# Varying a minibinder against a dirigent protein

Our target was a dirigent protein from Hypocreales. The surface covered by the binder was a patch of strands and loops, bordered by a short helix.

The target sequence: MKFTNFPVLIPAFTARIYIDTPLAITADLLNIPFLPRAGTLVSETNYSPALSASFVHGSDFLRRDPDGQMVRLDVTSVARDANGSLLRFNYNGVVGMTGEEGKIFRGDVNATTTGFGNAFVQVRFETDSPGLKSLEDKLYVGSGRFIVEENEPIIVEYKISEVGAPCGGEQEAE

The starting binder, 64 residues in three helices: SPEEEDSFPAAIALRFVHQQINRALARSGDPRAAEEVLERLLAEMGLSPDEADVVRELVRELRR

Structure prediction before any mutation:
């Protein structure tokens, strides 16, 4: 059976975010700042508009669900591109607690770098830069992983895709 | 293990604190500098006193 007219995903950006000192707000809510002036947001080869940016600052209001099965991401940030233009880079999403990510969120010191497949986000941009303005007209989704290495800050990495028009309309059913 | 009474803030904090302590030790080699980093981080994080004590205990156990 073939599925028809489903949107496709077009590779667009890789984001790498370094985290800073977590701030406890309630028993189930933290704010996790971006490490200032660290991390990057870079377009994939041949994606238009091209973007090479560094994060200025941002933070995540990280929330654990009442049943402990999911954490919720709520990120607001600012990036600056190579031309000095500023853009808002915001996302929200979900992370499942049952995979390798659960070890990180439960404080397991044996946690290691996760795969892509348990963290998913929707991403929005906002900017007045003429060359980047078209970012506001697209929908973006991403999958993420947590890079865990000894003596290094945790890096959150997202592979972000543009939601695009069906390409010939057909996708194979599994 | 700290976590039969699951503290989400302490759990999130533990990995970050442990890594920062290890970096401080690698940079200076001085355990006192590492303890200063530990206490500075715990003061910044807004953990409850009980949560901060849990993180202290676990970080110190990990360092032996």

The structures and effects I will describe all came from computation, and none from experiment. Each mutant carried one binder substitution and was compared with the parent sequence, meaning the best design up to that point.

## 1. A13I

We began with A13I, in the binder's first helix, where the alanine made no steady target contact. With this variant adopted, the binder was predicted to bind far more loosely. It could not be placed reliably, perhaps because a branched side chain crowded the binder's own fold.

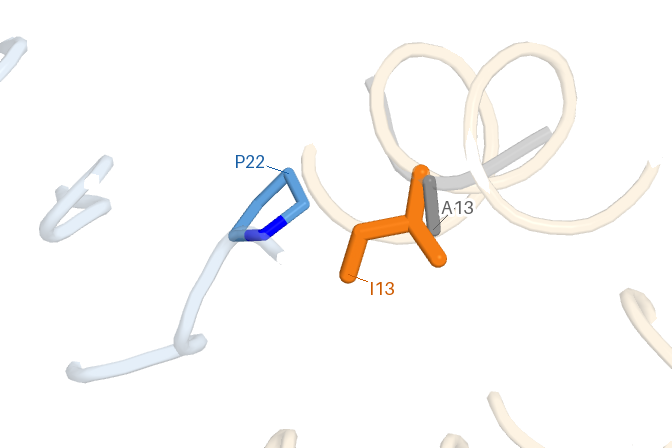
A13I near target P22, with the old side chain gray, the new one orange and target residues blue. The close-ups each come from a single predicted structure, whose polar contacts are dashed; some don't hold up in repeat predictions, and the text doesn't count them.

## 2. F8V

F8V replaced a first-helix ring that lay against target D28, L30, L62, R64 and V71. When we assessed this mutant, its predicted binding was far weaker than the parent's. No trustworthy pose emerged, and valine was probably too small to span that site.

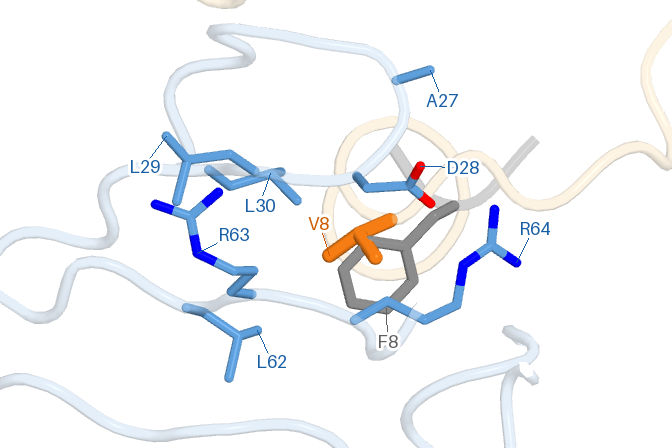
F8V laid onto the earlier pose, with target D28, L30, L62 and R64.

## 3. A26R

A26R put a long, charged side chain on the first helix, where alanine had no lasting target contact. The computed result was essentially unaltered binding. Arginine only grazed target N151, apparently too little to matter.

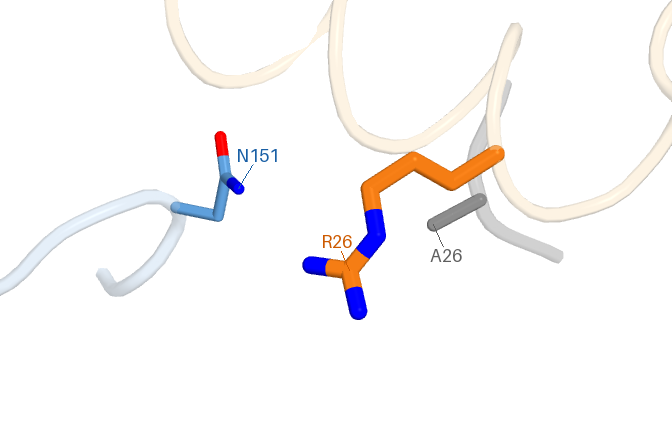
A26R beside target N151.

## 4. L62G

L62G removed a leucine from the binder's third helix that rested on target V109. With glycine in place, the binder was expected to hold more loosely. The contact disappeared, and glycine's flexibility may also have unsettled the helix.

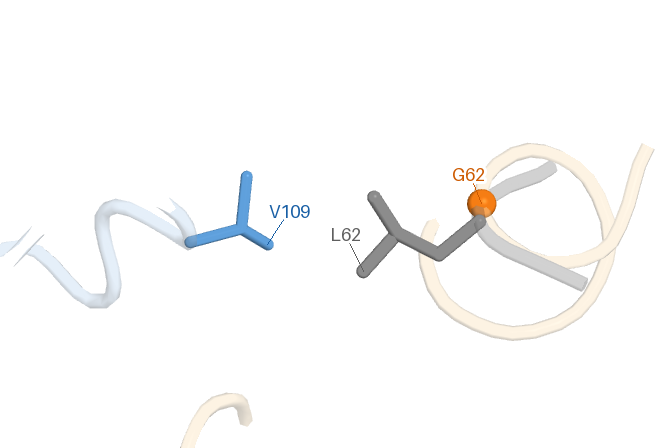
L62G beside target V109.

## 5. L47N

L47N changed a binder loop residue that just brushed target A24. Here the predicted binding was far weaker than that of the parent sequence, and the pose was uncertain. So faint a contact could hardly explain this; the leucine may have supported the binder's own core.

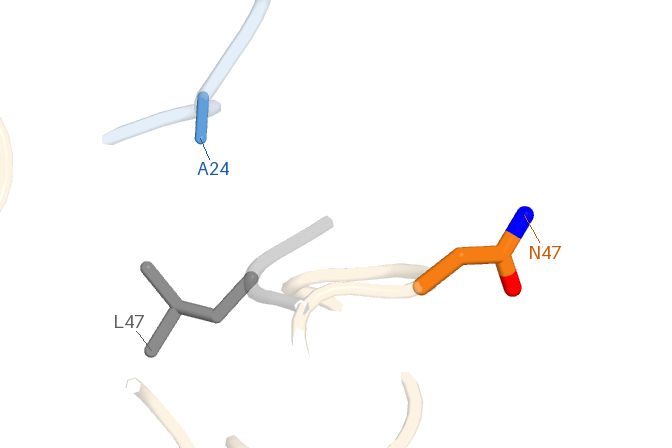
L47N laid onto the earlier pose, near target A24.

## 6. P2M

P2M lay in the binder's opening loop, where proline had no steady target partner. The calculation gave tighter binding, and this mutant became the parent sequence. Methionine lightly touched target R106 and G107, while binder Q19 gained contact with target E152 and P153. The benefit may therefore have been partly indirect.

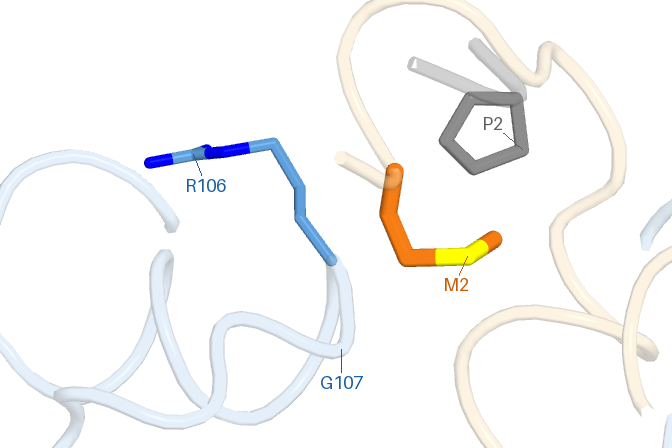
P2M near target R106 and G107, with the old binder laid onto the new pose.

## 7. L14F

L14F enlarged a first-helix residue that skimmed target G107. Once it was introduced, the binder was predicted to bind more tightly, so we carried it forward alongside P2M. The ring settled on target V109, probably covering that nonpolar side chain well. This apparently outweighed binder I12 losing contact with target L62, and binder R15 no longer lying against V109.

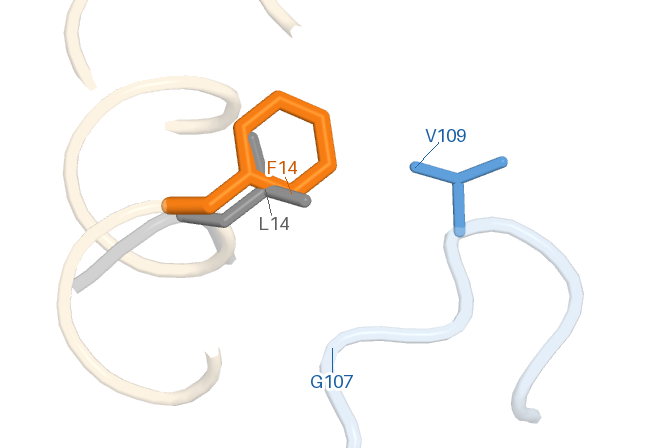
L14F with target G107 and V109.

## 8. M45S

M45S shortened a second-helix residue that leaned on target T21 and made a backbone-to-backbone hydrogen bond with target A24. This mutant's modelled binding fell far below the parent's.

The backbone bond survived, but the T21 contact did not. Elsewhere, binder F8 left target V71, and binder R15 lost its hydrogen bond to target D108. New contacts, including binder R23 bonding to the backbone of target N151, did not compensate. Methionine's nonpolar bulk probably helped seat the helices.

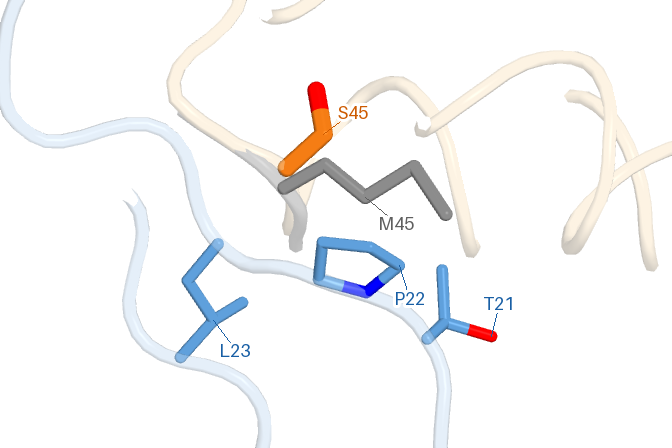
M45S with target T21, P22 and L23.

## 9. I12V

I12V trimmed a first-helix side chain nestled against target P22, L30 and F105. Computed binding was about unchanged, and we kept isoleucine. Valine reached the same partners, suggesting that this hydrophobic patch could spare a methyl group.

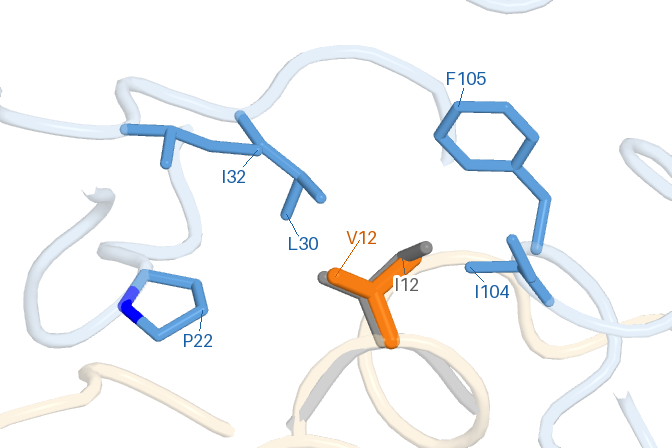
I12V among target P22, L30 and F105.

## 10. A13I

We revisited A13I in the updated parent, where the alanine still lacked a steady target contact. With isoleucine there, the binder was again predicted to bind far more loosely. No dependable pose appeared, consistent with a position that had little room.

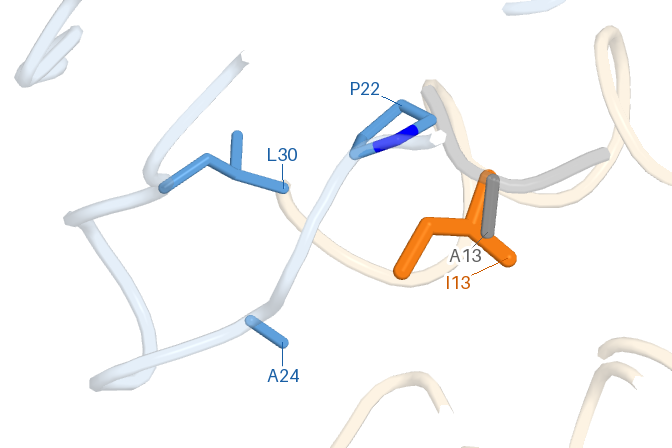
A13I near target P22, A24 and L30.

## 11. A26R

A26R also returned, replacing an alanine that still had no regular target partner. Its predicted binding was on par with the parent's, so it was not retained. Arginine now lay against target N151, but this peripheral, presumably solvent-exposed contact seemed to add little.

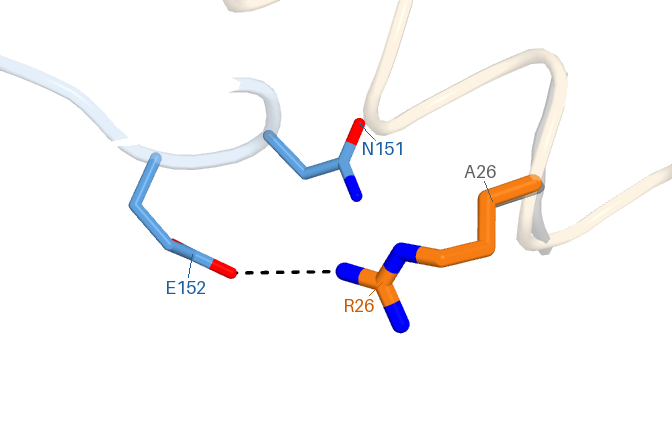
A26R with target N151 and E152.

## 12. P9T

P9T exchanged a first-helix proline that sat against target A24 and A27. The calculation showed roughly unaltered binding, and proline stayed.

Threonine kept those partners, reached target L30, and hydrogen-bonded to the backbone of target T26 and A27. Binder F8 also bonded to that A27 backbone, and binder R23 formed a salt bridge with target E152. Why so little gain? Polar groups give up water to pair with each other, which may have cancelled the benefit.

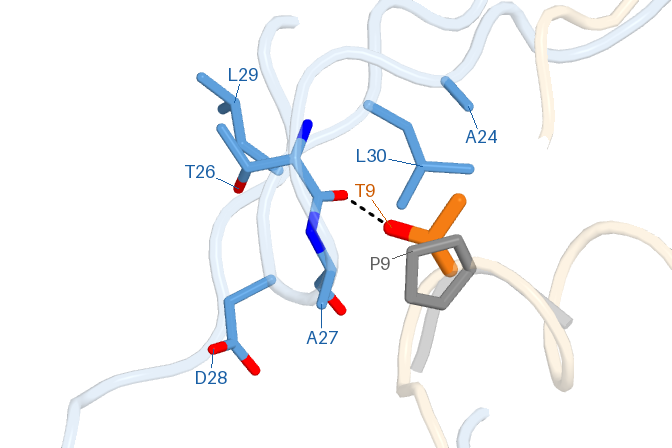
P9T with target A24, T26, A27 and L30.

## 13. F8S

F8S put a small polar residue in place of the ring contacting target D28, L30, L62, R64 and V71. With this substitution, the binder was expected to bind far more loosely. Its placement became unreliable, probably because serine left the site's nonpolar surface uncovered.

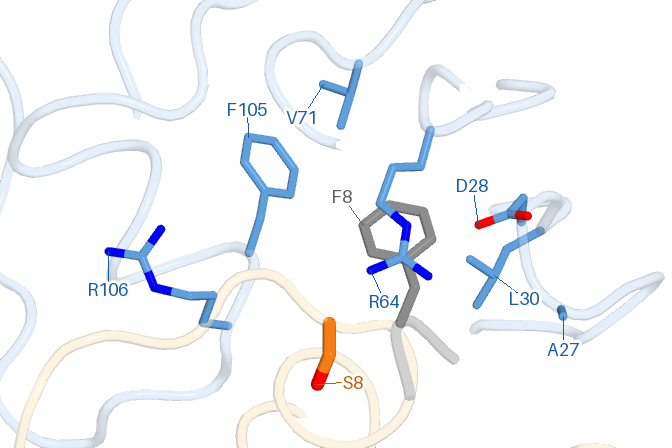
F8S laid onto the earlier pose, with target D28, L30, R64 and V71.

## 14. F16W

F16W enlarged a first-helix ring that covered target I19, D20, T21, P22 and P153. We found predicted binding comparable to the parent's, and kept phenylalanine. Tryptophan held the same contacts and added a hydrogen bond to T21, so either ring seemed to cover this surface adequately.

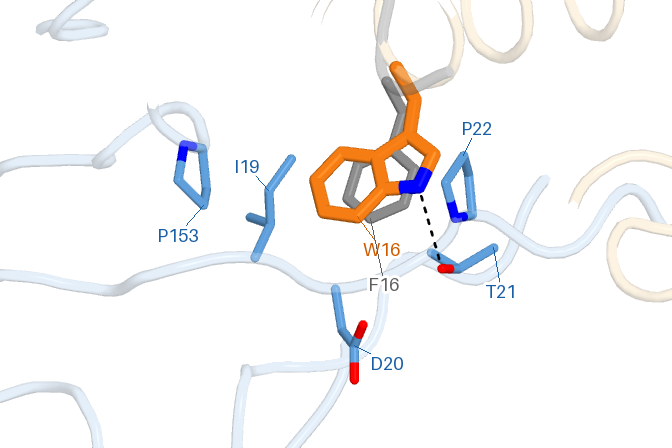
F16W against target I19, D20, T21, P22 and P153.

## 15. F14W

F14W altered the ring we had introduced against target V109. Computed binding stayed about level, and the parent stood. Tryptophan kept V109, and both contacted target G107 and hydrogen-bonded to its backbone. Binder I12 regained target L62 while binder H18 lost V109, so gains and losses may have balanced.

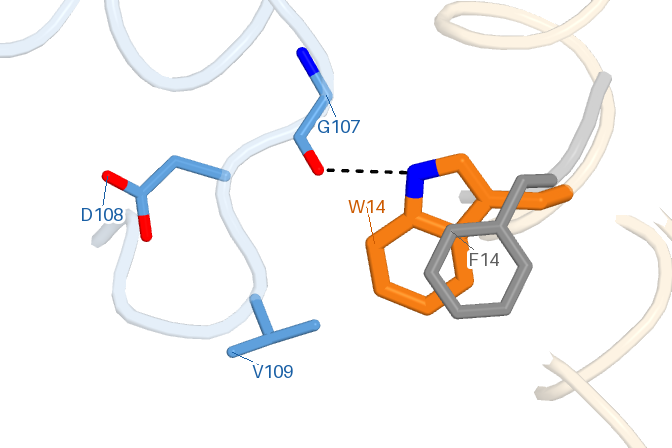
F14W with target G107, D108 and V109.

## 16. A11H

A11H placed a ring on the first helix where alanine lay against target R106. Once histidine was in, the binder was predicted to bind far more loosely. R106 remained its partner, so the contacts did not explain the drop. Possibly the space against the target's helix suited only a small residue.

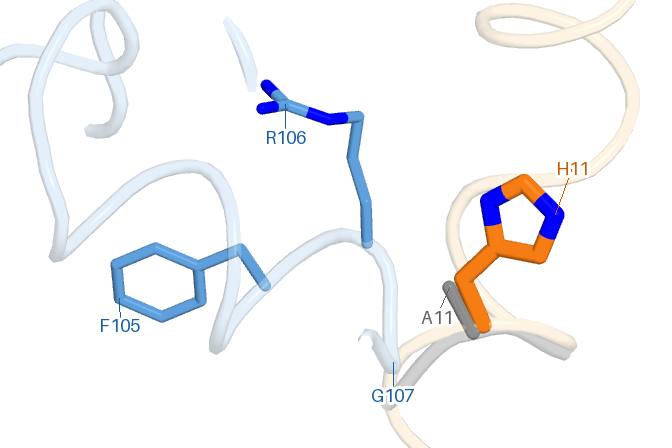
A11H beside target F105, R106 and G107.

## 17. F8W

F8W offered a larger ring to the site formed by target D28, L30, L62, R64 and V71. Its modelled binding was weaker than the parent's. Tryptophan reached target L29 and hydrogen-bonded to the backbone of target F105, but lost V71. Among other shifts, binder A11 left target R106 and binder Q19 left target P153. The extra bulk probably nudged the helix out of position.

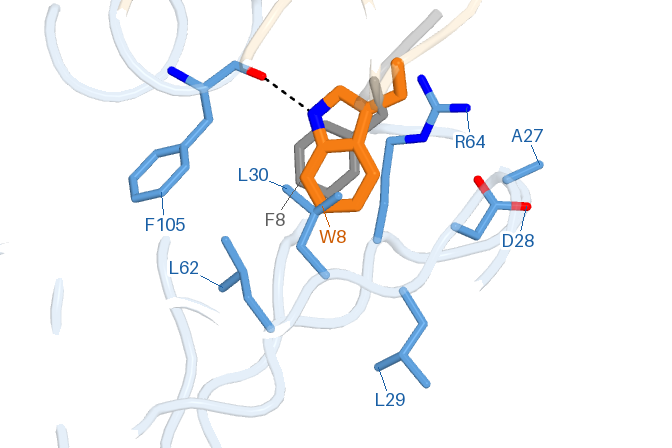
F8W with target D28, L29, L30, L62, R64 and F105.

## 18. Q19L

Q19L replaced a first-helix glutamine that hydrogen-bonded to the backbone of target E149 and E152 and rested against E152 and P153. The calculation gave weaker binding. Leucine touched target N151, E152 and P153, but its side chain could not form hydrogen bonds, which likely accounted for the loss.

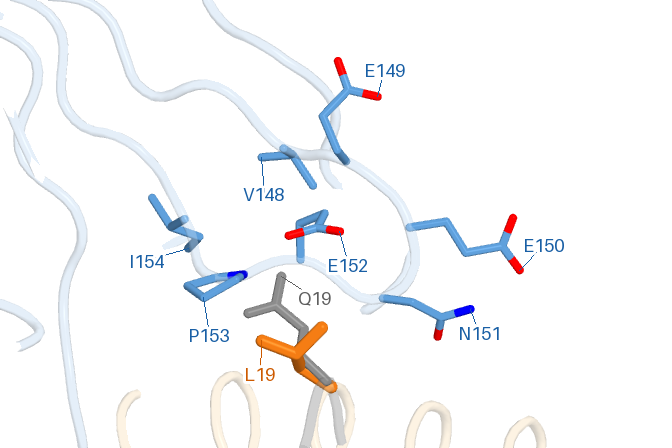
Q19L beside the target loop that includes E149, N151, E152 and P153.

## 19. F8H

F8H substituted a smaller, polar ring for the one against target D28, L30, L62, R64 and V71. With histidine there, the binder was predicted to bind far more loosely, and no convincing pose was found. Being aromatic was apparently not enough for this site.

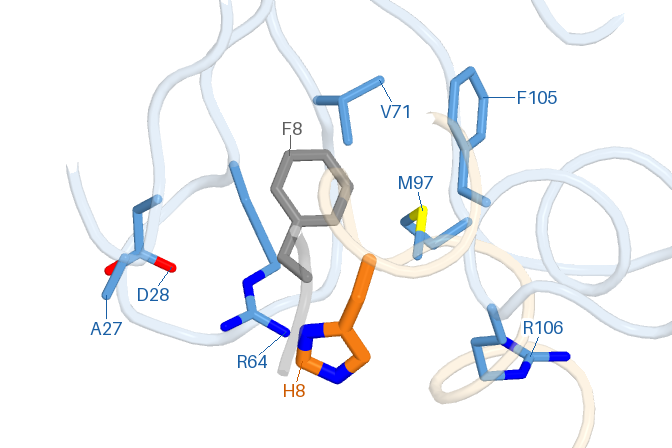
F8H laid onto the earlier pose, with target D28, R64 and V71.

## What this target wanted

The best design carried P2M and L14F. It had a confidently modelled interface and was predicted to bind more tightly than the starting binder.

Its sequence: SMEEEDSFPAAIAFRFVHQQINRALARSGDPRAAEEVLERLLAEMGLSPDEADVVRELVRELRR

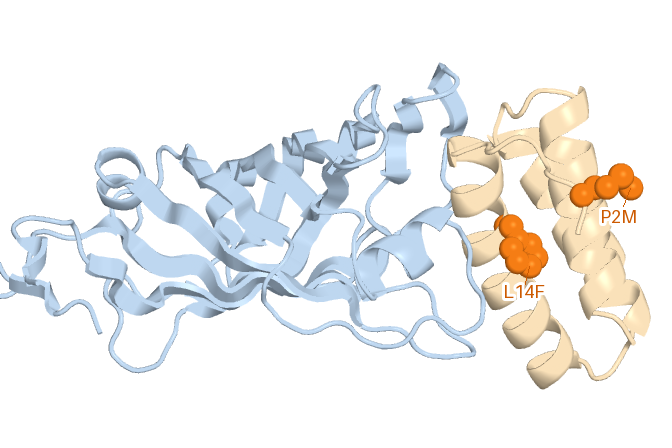
The final complex, with the target pale blue, the binder pale orange and the changed side chains as orange spheres.

The predictions favored an interface carried mainly by the binder's first helix. Position 8 needed phenylalanine against target L30, L62 and V71; the smaller, more polar and larger replacements all did worse. Position 12 accepted isoleucine or valine against target P22, L30 and F105. Phenylalanine or tryptophan served at 14, over target V109, and at 16, over target I19 to P22. At 19, glutamine's hydrogen bonds to the target backbone were preferred over leucine's nonpolar contact.

Beyond that helix, the predictions favored methionine at binder position 45, against target T21. They also favored it at position 2, although that residue had no steady contact in the final model.

The changes to avoid were bulk at binder positions 11 and 13, and swapping binder M45, L47 or L62 for the small or polar residues we tried. Extra hydrogen bonds from positions 9, 14 and 16 brought no clear predicted gain. Above all, the predictions favored well-fitted nonpolar side chains, with a polar partner for the backbone of the target's loop around E149 to E152.